Biochemist: This site on a bacterial thioesterase family protein is mostly helical, with greasy side chains lying beside amides and charges. A binder has to cover the former without stranding the latter away from water.

The target sequence is: MNETEKEALLQMVIEQFIPFNQMLGIRYVPGNPLLVSIENRPELVGNERRKMLHGGVIATLLDVAGGMAILKNFLDTNDVHSRADMAEKMVRVATIDLRVDYLRPGIGERFTAKAEIIRPGKRVTVTRMELHNEEDVLLALGTGTYAV

Our starting minibinder, with two helices facing the site, is: SEPSEIEVFERMFDAFADFRARLAAVRNSGDGDGDGDDRADAAWRDFQRRMRRLRRELRRARRRRADDDDRALQ

Predicted structure:
Amino acid sequence: MNETEKEALLQMVIEQFIPFNQMLGIRYVPGNPLLVSIENRPELVGNERRKMLHGGVIATLLDVAGGMAILKNFLDTNDVHSRADMAEKMVRVATIDLRVDYLRPGIGERFTAKAEIIRPGKRVTVTRMELHNEEDVLLALGTGTYAV
Amino acid sequence: SEPSEIEVFERMFDAFADFRARLAAVRNSGDGDGDGDDRADAAWRDFQRRMRRLRRELRRARRRRADDDDRALQ
């Protein structure tokens, strides 16, 4: 699978396969590391007076970025011509733990999360994530632990 | 019977592959073909319809798995 095919697959998995991602409007942004983004809207605001993005939405963006970094790594290191193998990976990857450090108010029009694998493993993988707004202000940090 | 979560994801990958093949066929038929835009739009709409159905099936399959896990813990 070439890089263009991997990007198209990752976009569809992120934007179309997962009901919760689709409901929130989570979008794929090509890059290395992998990026996911969301446009702000009233339904996503947790604190209406300050128009702050809901802390749960921030956590979801970080978690999606972490999980998708793991999926991308499977594409980079595995034979991805088998749909059955990819489908199994989609089911087996599960969040064990997610730690979020909320550094600044979630204020902005667009939010982008990125993740990198910091501890690959046969059964457990650890990722590190960052979330920024459209002005490149760091709003939150994440650490994810995933079953694989 | 009802598809497993893995089977639903397989069907999602199949739907995406079909969508990509239909787009490739449109591109191979010529750049100046006005009917090409209509066929690409139709392919996208068909893909979206299949994905809405498959997302519902995914939620059902996940619920069944959660119920099975609860029984196994008893």

Structural biologist: Every structure and every shift in binding here is computed, not measured. Each mutant is built on the current lead, initially the starting design, and compared with it.

Biochemist: Take p.Phe9Pro, p.Arg20Met and p.Phe47Trp together. Binder Phe9 lies against target Phe17, Ile18, Ala87, Met90 and Val91, Arg20 grazes target Ala8, and Phe47 meets target Met12. How would you characterise the impact on the bound state?

Structural biologist: It is predicted to be greatly destabilised, and no reliable arrangement emerges. Proline is my suspect, since it removes a well-connected ring and interrupts helical hydrogen bonding, but the three changes aren't separated.

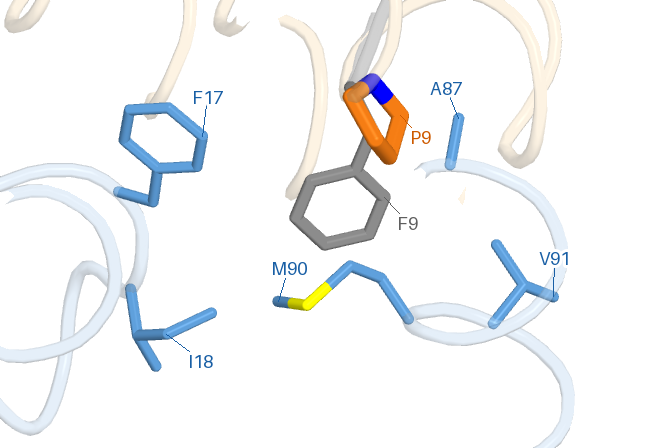
Binder p.Phe9Pro overlaid on the earlier pose near target Phe17, Ile18 and Met90, with the old side chain gray, the new orange and target residues blue. Throughout, dashed lines are the polar contacts of just the one model drawn; the discussion ignores those that don't recur across predictions.

Biochemist: I'm thinking about p.Met12Leu, where the binder's methionine rests on target Phe17. Worth it?

Structural biologist: Probably not; binding is predicted to fall sharply, and the binder can't be placed with confidence. Both residues are hydrophobic, so shape may matter: leucine is shorter and branched, and may fit where methionine does only with strain.

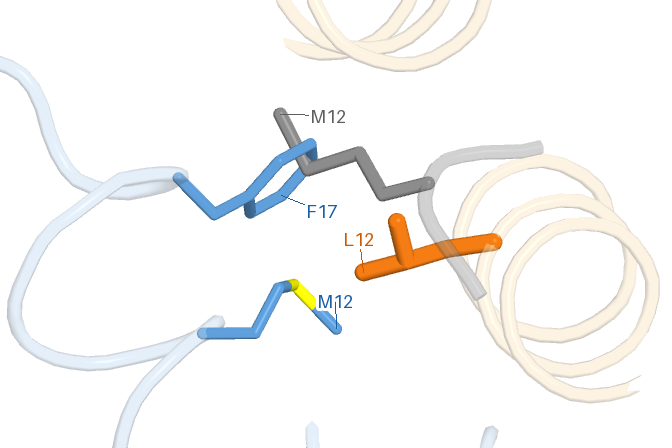
Binder p.Met12Leu beside target Met12 and Phe17.

Biochemist: Binder Ala17 only brushes target Arg83. Does p.Ala17Asp weaken or strengthen the association?

Structural biologist: It strengthens it in the prediction, and becomes the current lead. Asp17 forms a salt bridge with target Arg83, while binder Asp14 loses its own. The new carboxylate may simply be better placed to meet that positive charge.

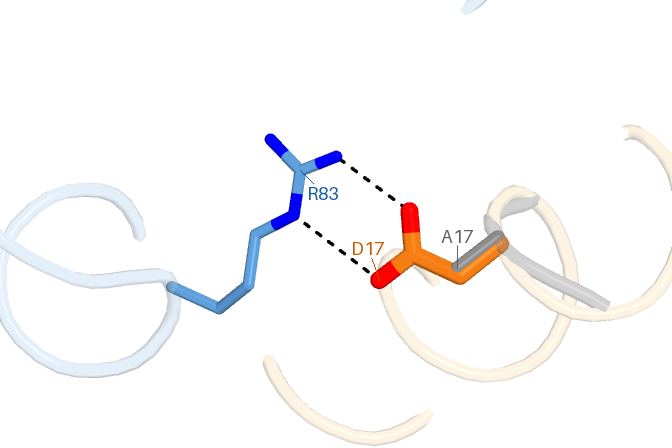
Binder p.Ala17Asp beside target Arg83.

Biochemist: Binder Trp44 makes glancing contact with target Met12 and Gln16. Is binding better after p.Trp44Phe, or not?

Structural biologist: Not better; it's predicted to be worse. Phe44 has no persistent contact with the target. The larger indole probably reaches an edge of the site that the smaller ring misses.

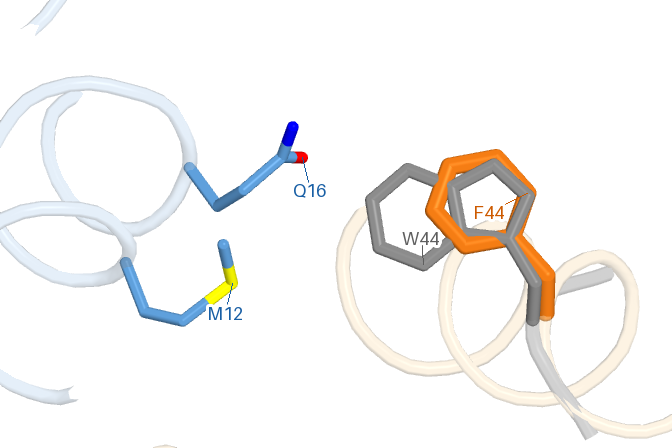
Binder p.Trp44Phe near target Met12 and Gln16.

Biochemist: Binder Ile6 sits against target Glu88 and Val91. Good or bad for binding: p.Ile6Arg?

Structural biologist: Neither, by the prediction, so we keep isoleucine. Arg6 lies along target Ala87 and Glu88 without a salt bridge and gives up Val91, while binder Phe9 loses target Phe17. Arginine's hydrocarbon stem may partly stand in for isoleucine.

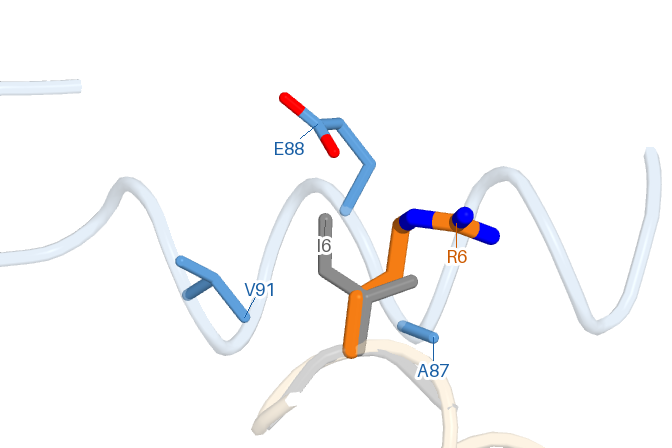
Binder p.Ile6Arg near target Ala87, Glu88 and Val91.

Biochemist: Now combine p.Ile6Arg and p.Met12Leu, replacing the isoleucine at target Glu88 and Val91 and the methionine at target Phe17. Positive, negative or null for affinity?

Structural biologist: Strongly negative is the prediction, with no dependable placement. Given the single changes, leucine is the likely cause, and arginine doesn't rescue it.

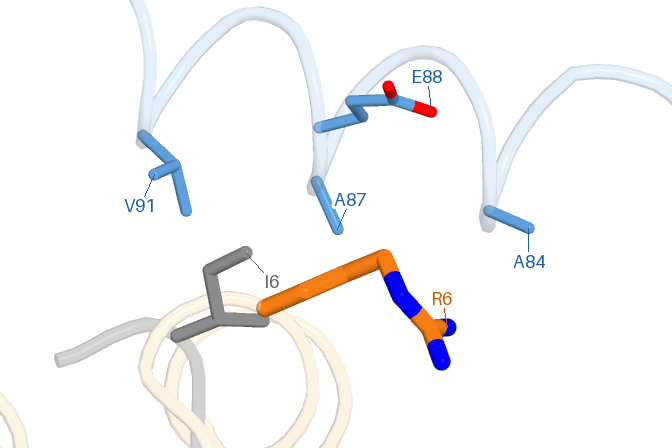
Binder p.Ile6Arg near target Ala84, Ala87, Glu88 and Val91.

Biochemist: Binder Arg60 has no lasting contact with the target. What does p.Arg60Glu do to the bound state?

Structural biologist: The computed stability is essentially unaltered, and the current lead stands. Glu60 doesn't engage the target either, which is presumably why reversing the charge matters so little.

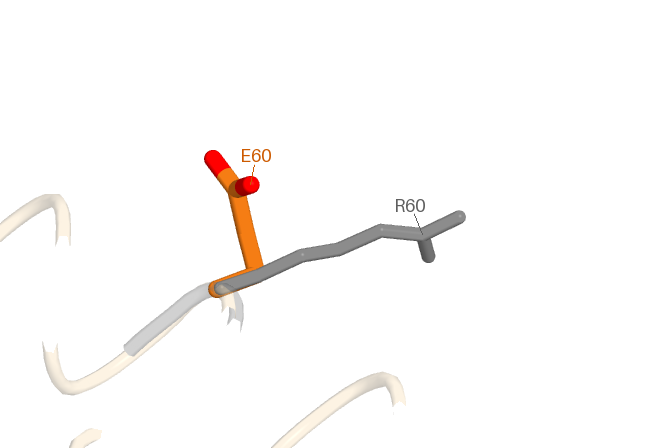
Binder p.Arg60Glu, with no target residue close enough to show.

Biochemist: Binder Phe16 covers target Ala8, Leu9 and Met12, and binder Met51 touches target Gln16 and Phe17. Are p.Phe16Met and p.Met51Tyr worth making together?

Structural biologist: Probably not; a steep drop in binding is predicted, and the complex is left uncertain. Losing a flat ring could loosen one patch, and a rigid tyrosine could crowd the other. Either or both may be responsible.

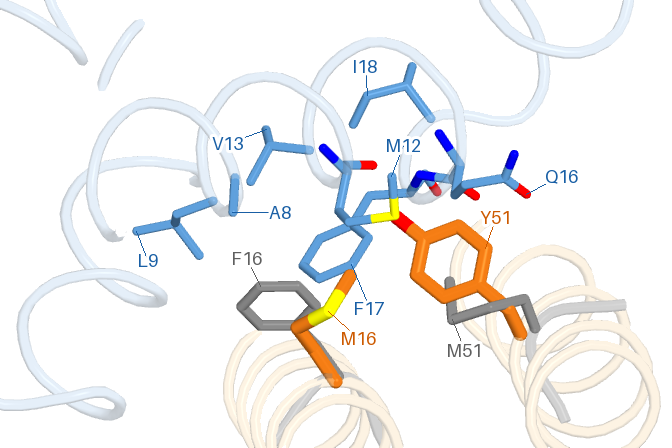
Binder p.Phe16Met and p.Met51Tyr overlaid on the earlier pose near target Ala8, Leu9, Met12, Gln16 and Phe17.

Biochemist: Next are p.Glu5Trp, p.Ile6Tyr and p.Glu10Met. Binder Glu5 skims target Val91, Ile6 meets target Glu88 and Val91, and Glu10 rests on target Ala84. Does the association weaken or strengthen?

Structural biologist: It is predicted to weaken greatly, with no trustworthy binding mode. Neighbouring large aromatics may be too bulky against this target helix, though I can't single out one change.

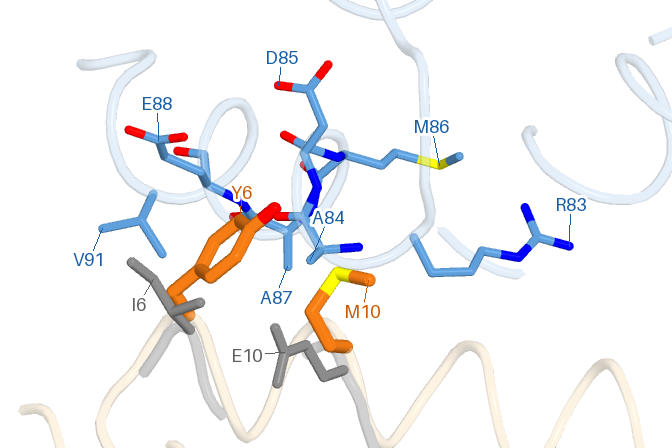
Binder p.Ile6Tyr and p.Glu10Met overlaid on the earlier pose near target Ala84, Ala87, Glu88 and Val91.

Biochemist: Binder Met12 touches target Phe17, while binder Phe13 reaches target Leu9, Val13, Phe17, Arg83, Met86, Ala87 and Met90. Is binding better after p.Met12Leu with p.Phe13Leu?

Structural biologist: No, it's predicted to be far worse, and the binder's position is unresolved. Leucine at 12 does that much alone, so this says little about position 13.

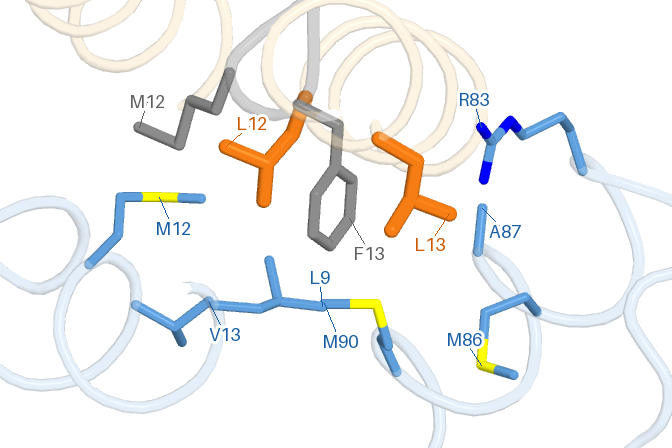
Binder p.Met12Leu and p.Phe13Leu near target Leu9, Val13, Met86 and Met90.

Biochemist: Then take p.Phe13Leu with p.Arg59Val and p.Arg65Lys. Binder Phe13 fills that same broad patch, Arg59 leans on target Pro19, and Arg65 just reaches target Val91. Good or bad?

Structural biologist: Good, according to the prediction, and all three enter the current lead. Leu13 keeps target Phe17, Arg83, Met86 and Ala87 but lets go of Leu9, Val13 and Met90. Val59 still touches target Pro19, and Lys65 has no regular partner. Smaller hydrophobic side chains may let the helices settle more comfortably, but the contacts don't explain the gain or assign it to one change.

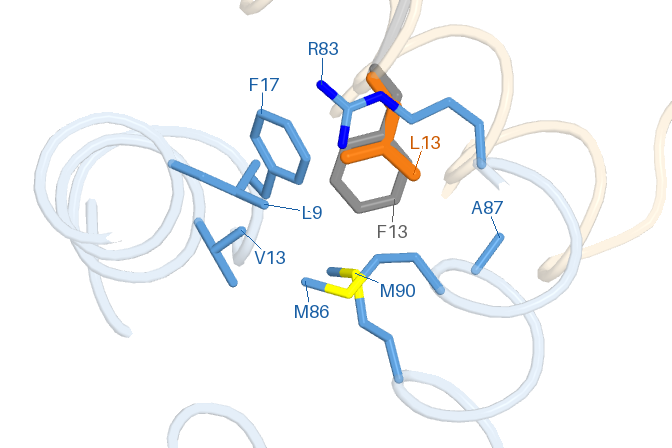
Binder p.Phe13Leu among target Leu9, Val13, Phe17, Arg83, Met86, Ala87 and Met90.

Biochemist: Binder Glu10 touches target Ala84, Asp17 pairs with target Arg83, and Arg62 grazes target Pro19. How do you rate p.Glu10Leu, p.Asp17Asn and p.Arg62Tyr together for affinity?

Structural biologist: Very negative, as modelled. Leu10 contacts target Arg83 and Ala87, with a backbone hydrogen bond to Arg83. Asn17 merely brushes target Ala8, and Tyr62 makes no stable contact. Elsewhere, binder Leu13 loses target Arg83 and Phe9 loses target Ile18, while the second helix shuffles its contacts. Losing the salt bridge to a neutral amide is a plausible cause, though it isn't isolated.

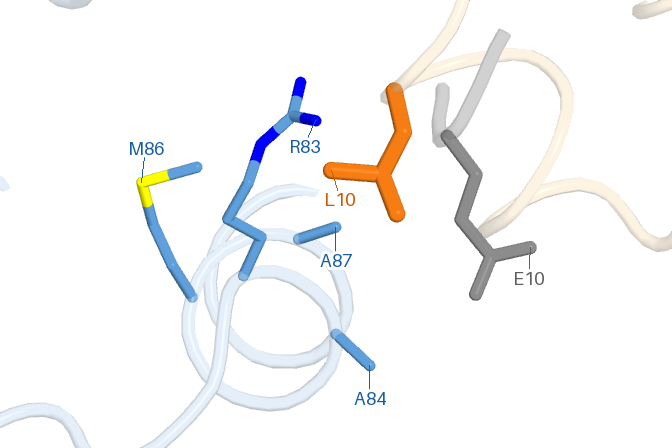
Binder p.Glu10Leu near target Arg83, Ala84, Met86 and Ala87.

Biochemist: Binder Met12 and Leu13 both touch target Phe17, and Leu13 also meets target Arg83, Met86 and Ala87. How does the bound state respond to p.Met12Glu with p.Leu13Tyr?

Structural biologist: It is predicted to be severely destabilised, without a credible docked structure. The pair brings a charge and a hydroxyl to a largely greasy surface, probably costing hydration with little in return.

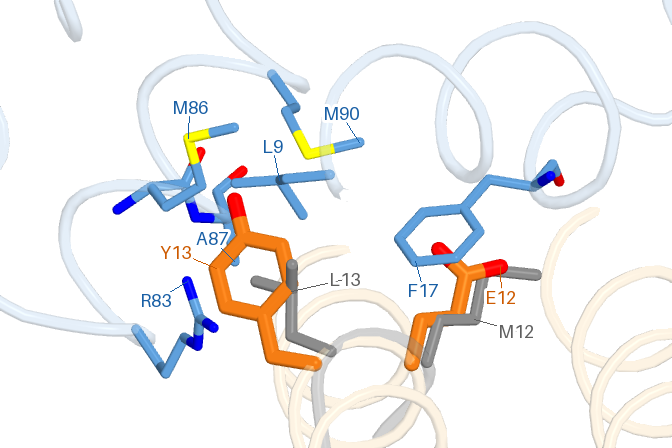
Binder p.Met12Glu and p.Leu13Tyr overlaid on the earlier pose near target Phe17, Met86 and Met90.

Biochemist: Binder Glu5 lies against target Val91. Binder Arg55 hydrogen-bonds to target Gln16, including its backbone, and touches target Phe17, Pro19 and Gln22. Is p.Glu5Ser with p.Arg55Phe worth it?

Structural biologist: Probably not; the predicted loss of binding is large, and no convincing complex forms. A phenyl ring cannot donate arginine's hydrogen bonds, which seems the likelier problem, although serine may contribute.

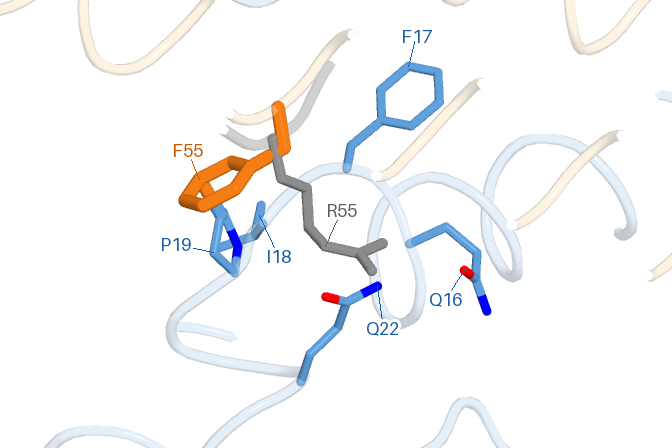
Binder p.Arg55Phe near target Gln16, Phe17, Ile18, Pro19 and Gln22.

Biochemist: Binder Arg11 has no consistent target partner, and Arg20 skims target Thr4, Glu5 and Ala8. Do p.Arg11Met and p.Arg20Met weaken or strengthen the association?

Structural biologist: They are predicted to strengthen it, and both join the current lead. Met20 settles against target Ala8, while Met11 stays unengaged. A nonpolar chain plausibly suits alanine's methyl group, but the credit belongs to the pair. It also suggests Met20 wasn't the trouble in the proline mutant.

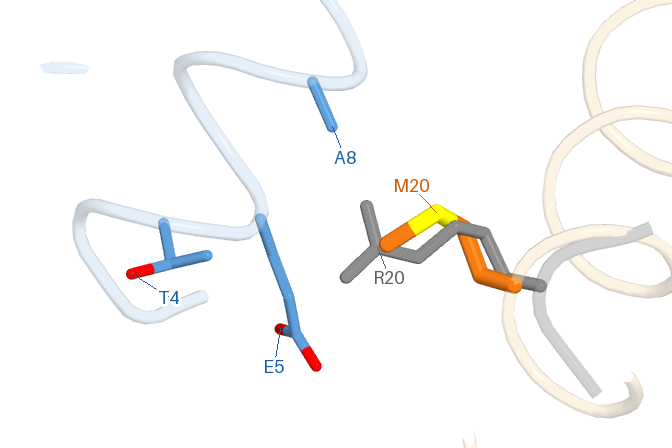
Binder p.Arg20Met near target Thr4, Glu5 and Ala8.

Biochemist: What about p.Glu10Leu alone, replacing the glutamate on target Ala84? Is binding better?

Structural biologist: Not better; it's predicted to be about unchanged, so glutamate stays. Leu10 touches target Arg83 instead, perhaps an even trade. That points toward Asn17 or Tyr62 for the earlier triple mutant's loss.

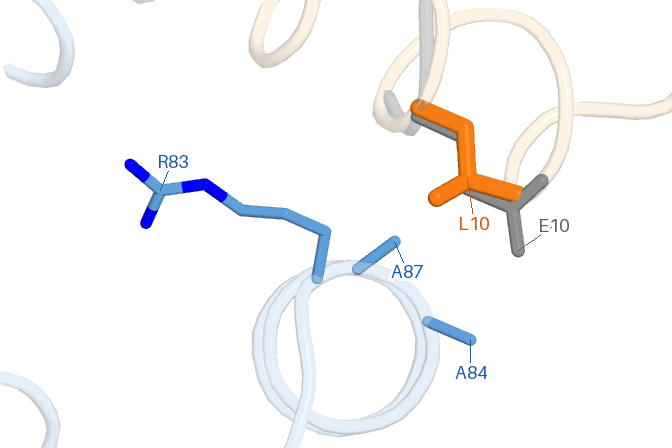
Binder p.Glu10Leu near target Arg83, Ala84 and Ala87.

Biochemist: Binder Met12 still rests on target Phe17. In this background, is p.Met12Leu good or bad?

Structural biologist: Very bad for predicted binding. Leu12 does touch target Phe17, but binder Ile6 loses target Ala87 and Val91, and Phe9 loses target Ile18. New contacts from binder Glu10, Trp44 and Leu58 apparently don't compensate. Leucine may keep its partner only by shifting the helix.

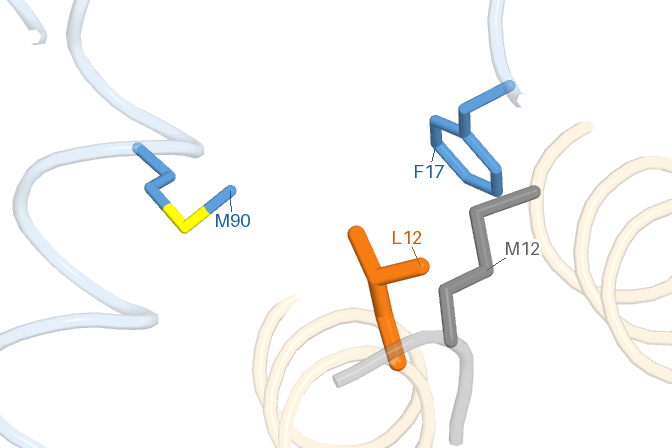
Binder p.Met12Leu near target Phe17 and Met90.

Biochemist: Consider p.Glu2Pro, p.Glu10Leu and p.Met12Phe. Binder Glu2 sits in a loop with no firm target contact, Glu10 meets target Ala84, and Met12 meets target Phe17. Positive, negative or null for affinity?

Structural biologist: Null, most likely, on the prediction, so none is kept. Pro2 stays free, Leu10 touches target Arg83 and Ala87, and Phe12 spreads over target Leu9, Met12, Val13 and Phe17. Gains by binder Val8, Phe9 and Trp44 come with losses: Ile6 leaves target Ala87, and Phe9 leaves target Ile18 and Val91. These may cancel. A flat ring is tolerated in this combination, so leucine's problem seems to be shape or reach rather than bulk.

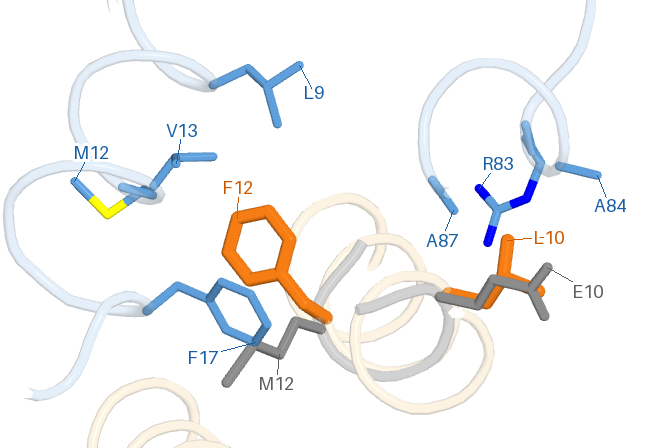
Binder p.Met12Phe and p.Glu10Leu near target Leu9, Met12, Val13, Phe17, Arg83 and Ala87.

Biochemist: Which design is best overall?

Structural biologist: The one carrying p.Arg11Met, p.Phe13Leu, p.Ala17Asp, p.Arg20Met, p.Arg59Val and p.Arg65Lys. It is predicted to bind far better than the start, with a confidently modelled interface.

Its sequence is: SEPSEIEVFEMMLDAFDDFMARLAAVRNSGDGDGDGDDRADAAWRDFQRRMRRLRRELVRARRRKADDDDRALQ

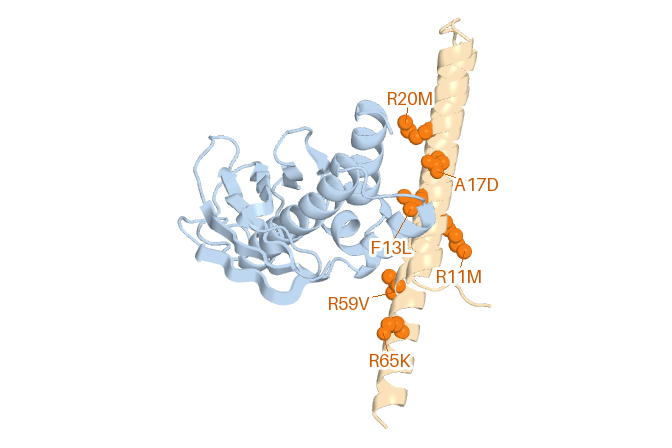
The whole final complex, with the target pale blue, the binder pale orange and side chains that differ from the start as orange spheres.

Biochemist: So what does this target want from a binder?

Structural biologist: The predictions favour a hydrophobic face around target Phe17, supplied by binder Phe9, Met12, Leu13 and Met51. Binder Phe16 and Met20 extend it toward target Ala8, Trp44 and Phe47 cover target Met12, Ile6 meets target Val91, and Leu58 and Val59 meet target Pro19. They also favour polar partners at the edges: binder Asp14 and Asp17, which both pair with target Arg83 in the final model, and Arg55 donating hydrogen bonds to target Gln16. Binder positions 10 and 60 look permissive.

They argue against leucine at binder position 12 and against shrinking Trp44 to phenylalanine. From combined changes, and so less certainly, they disfavour proline in the first helix, bulky rings at 5 and 6, swapping Phe16 and Met51 for methionine and tyrosine, polar groups at 12 and 13, and removing Asp17's charge or Arg55's hydrogen bonds.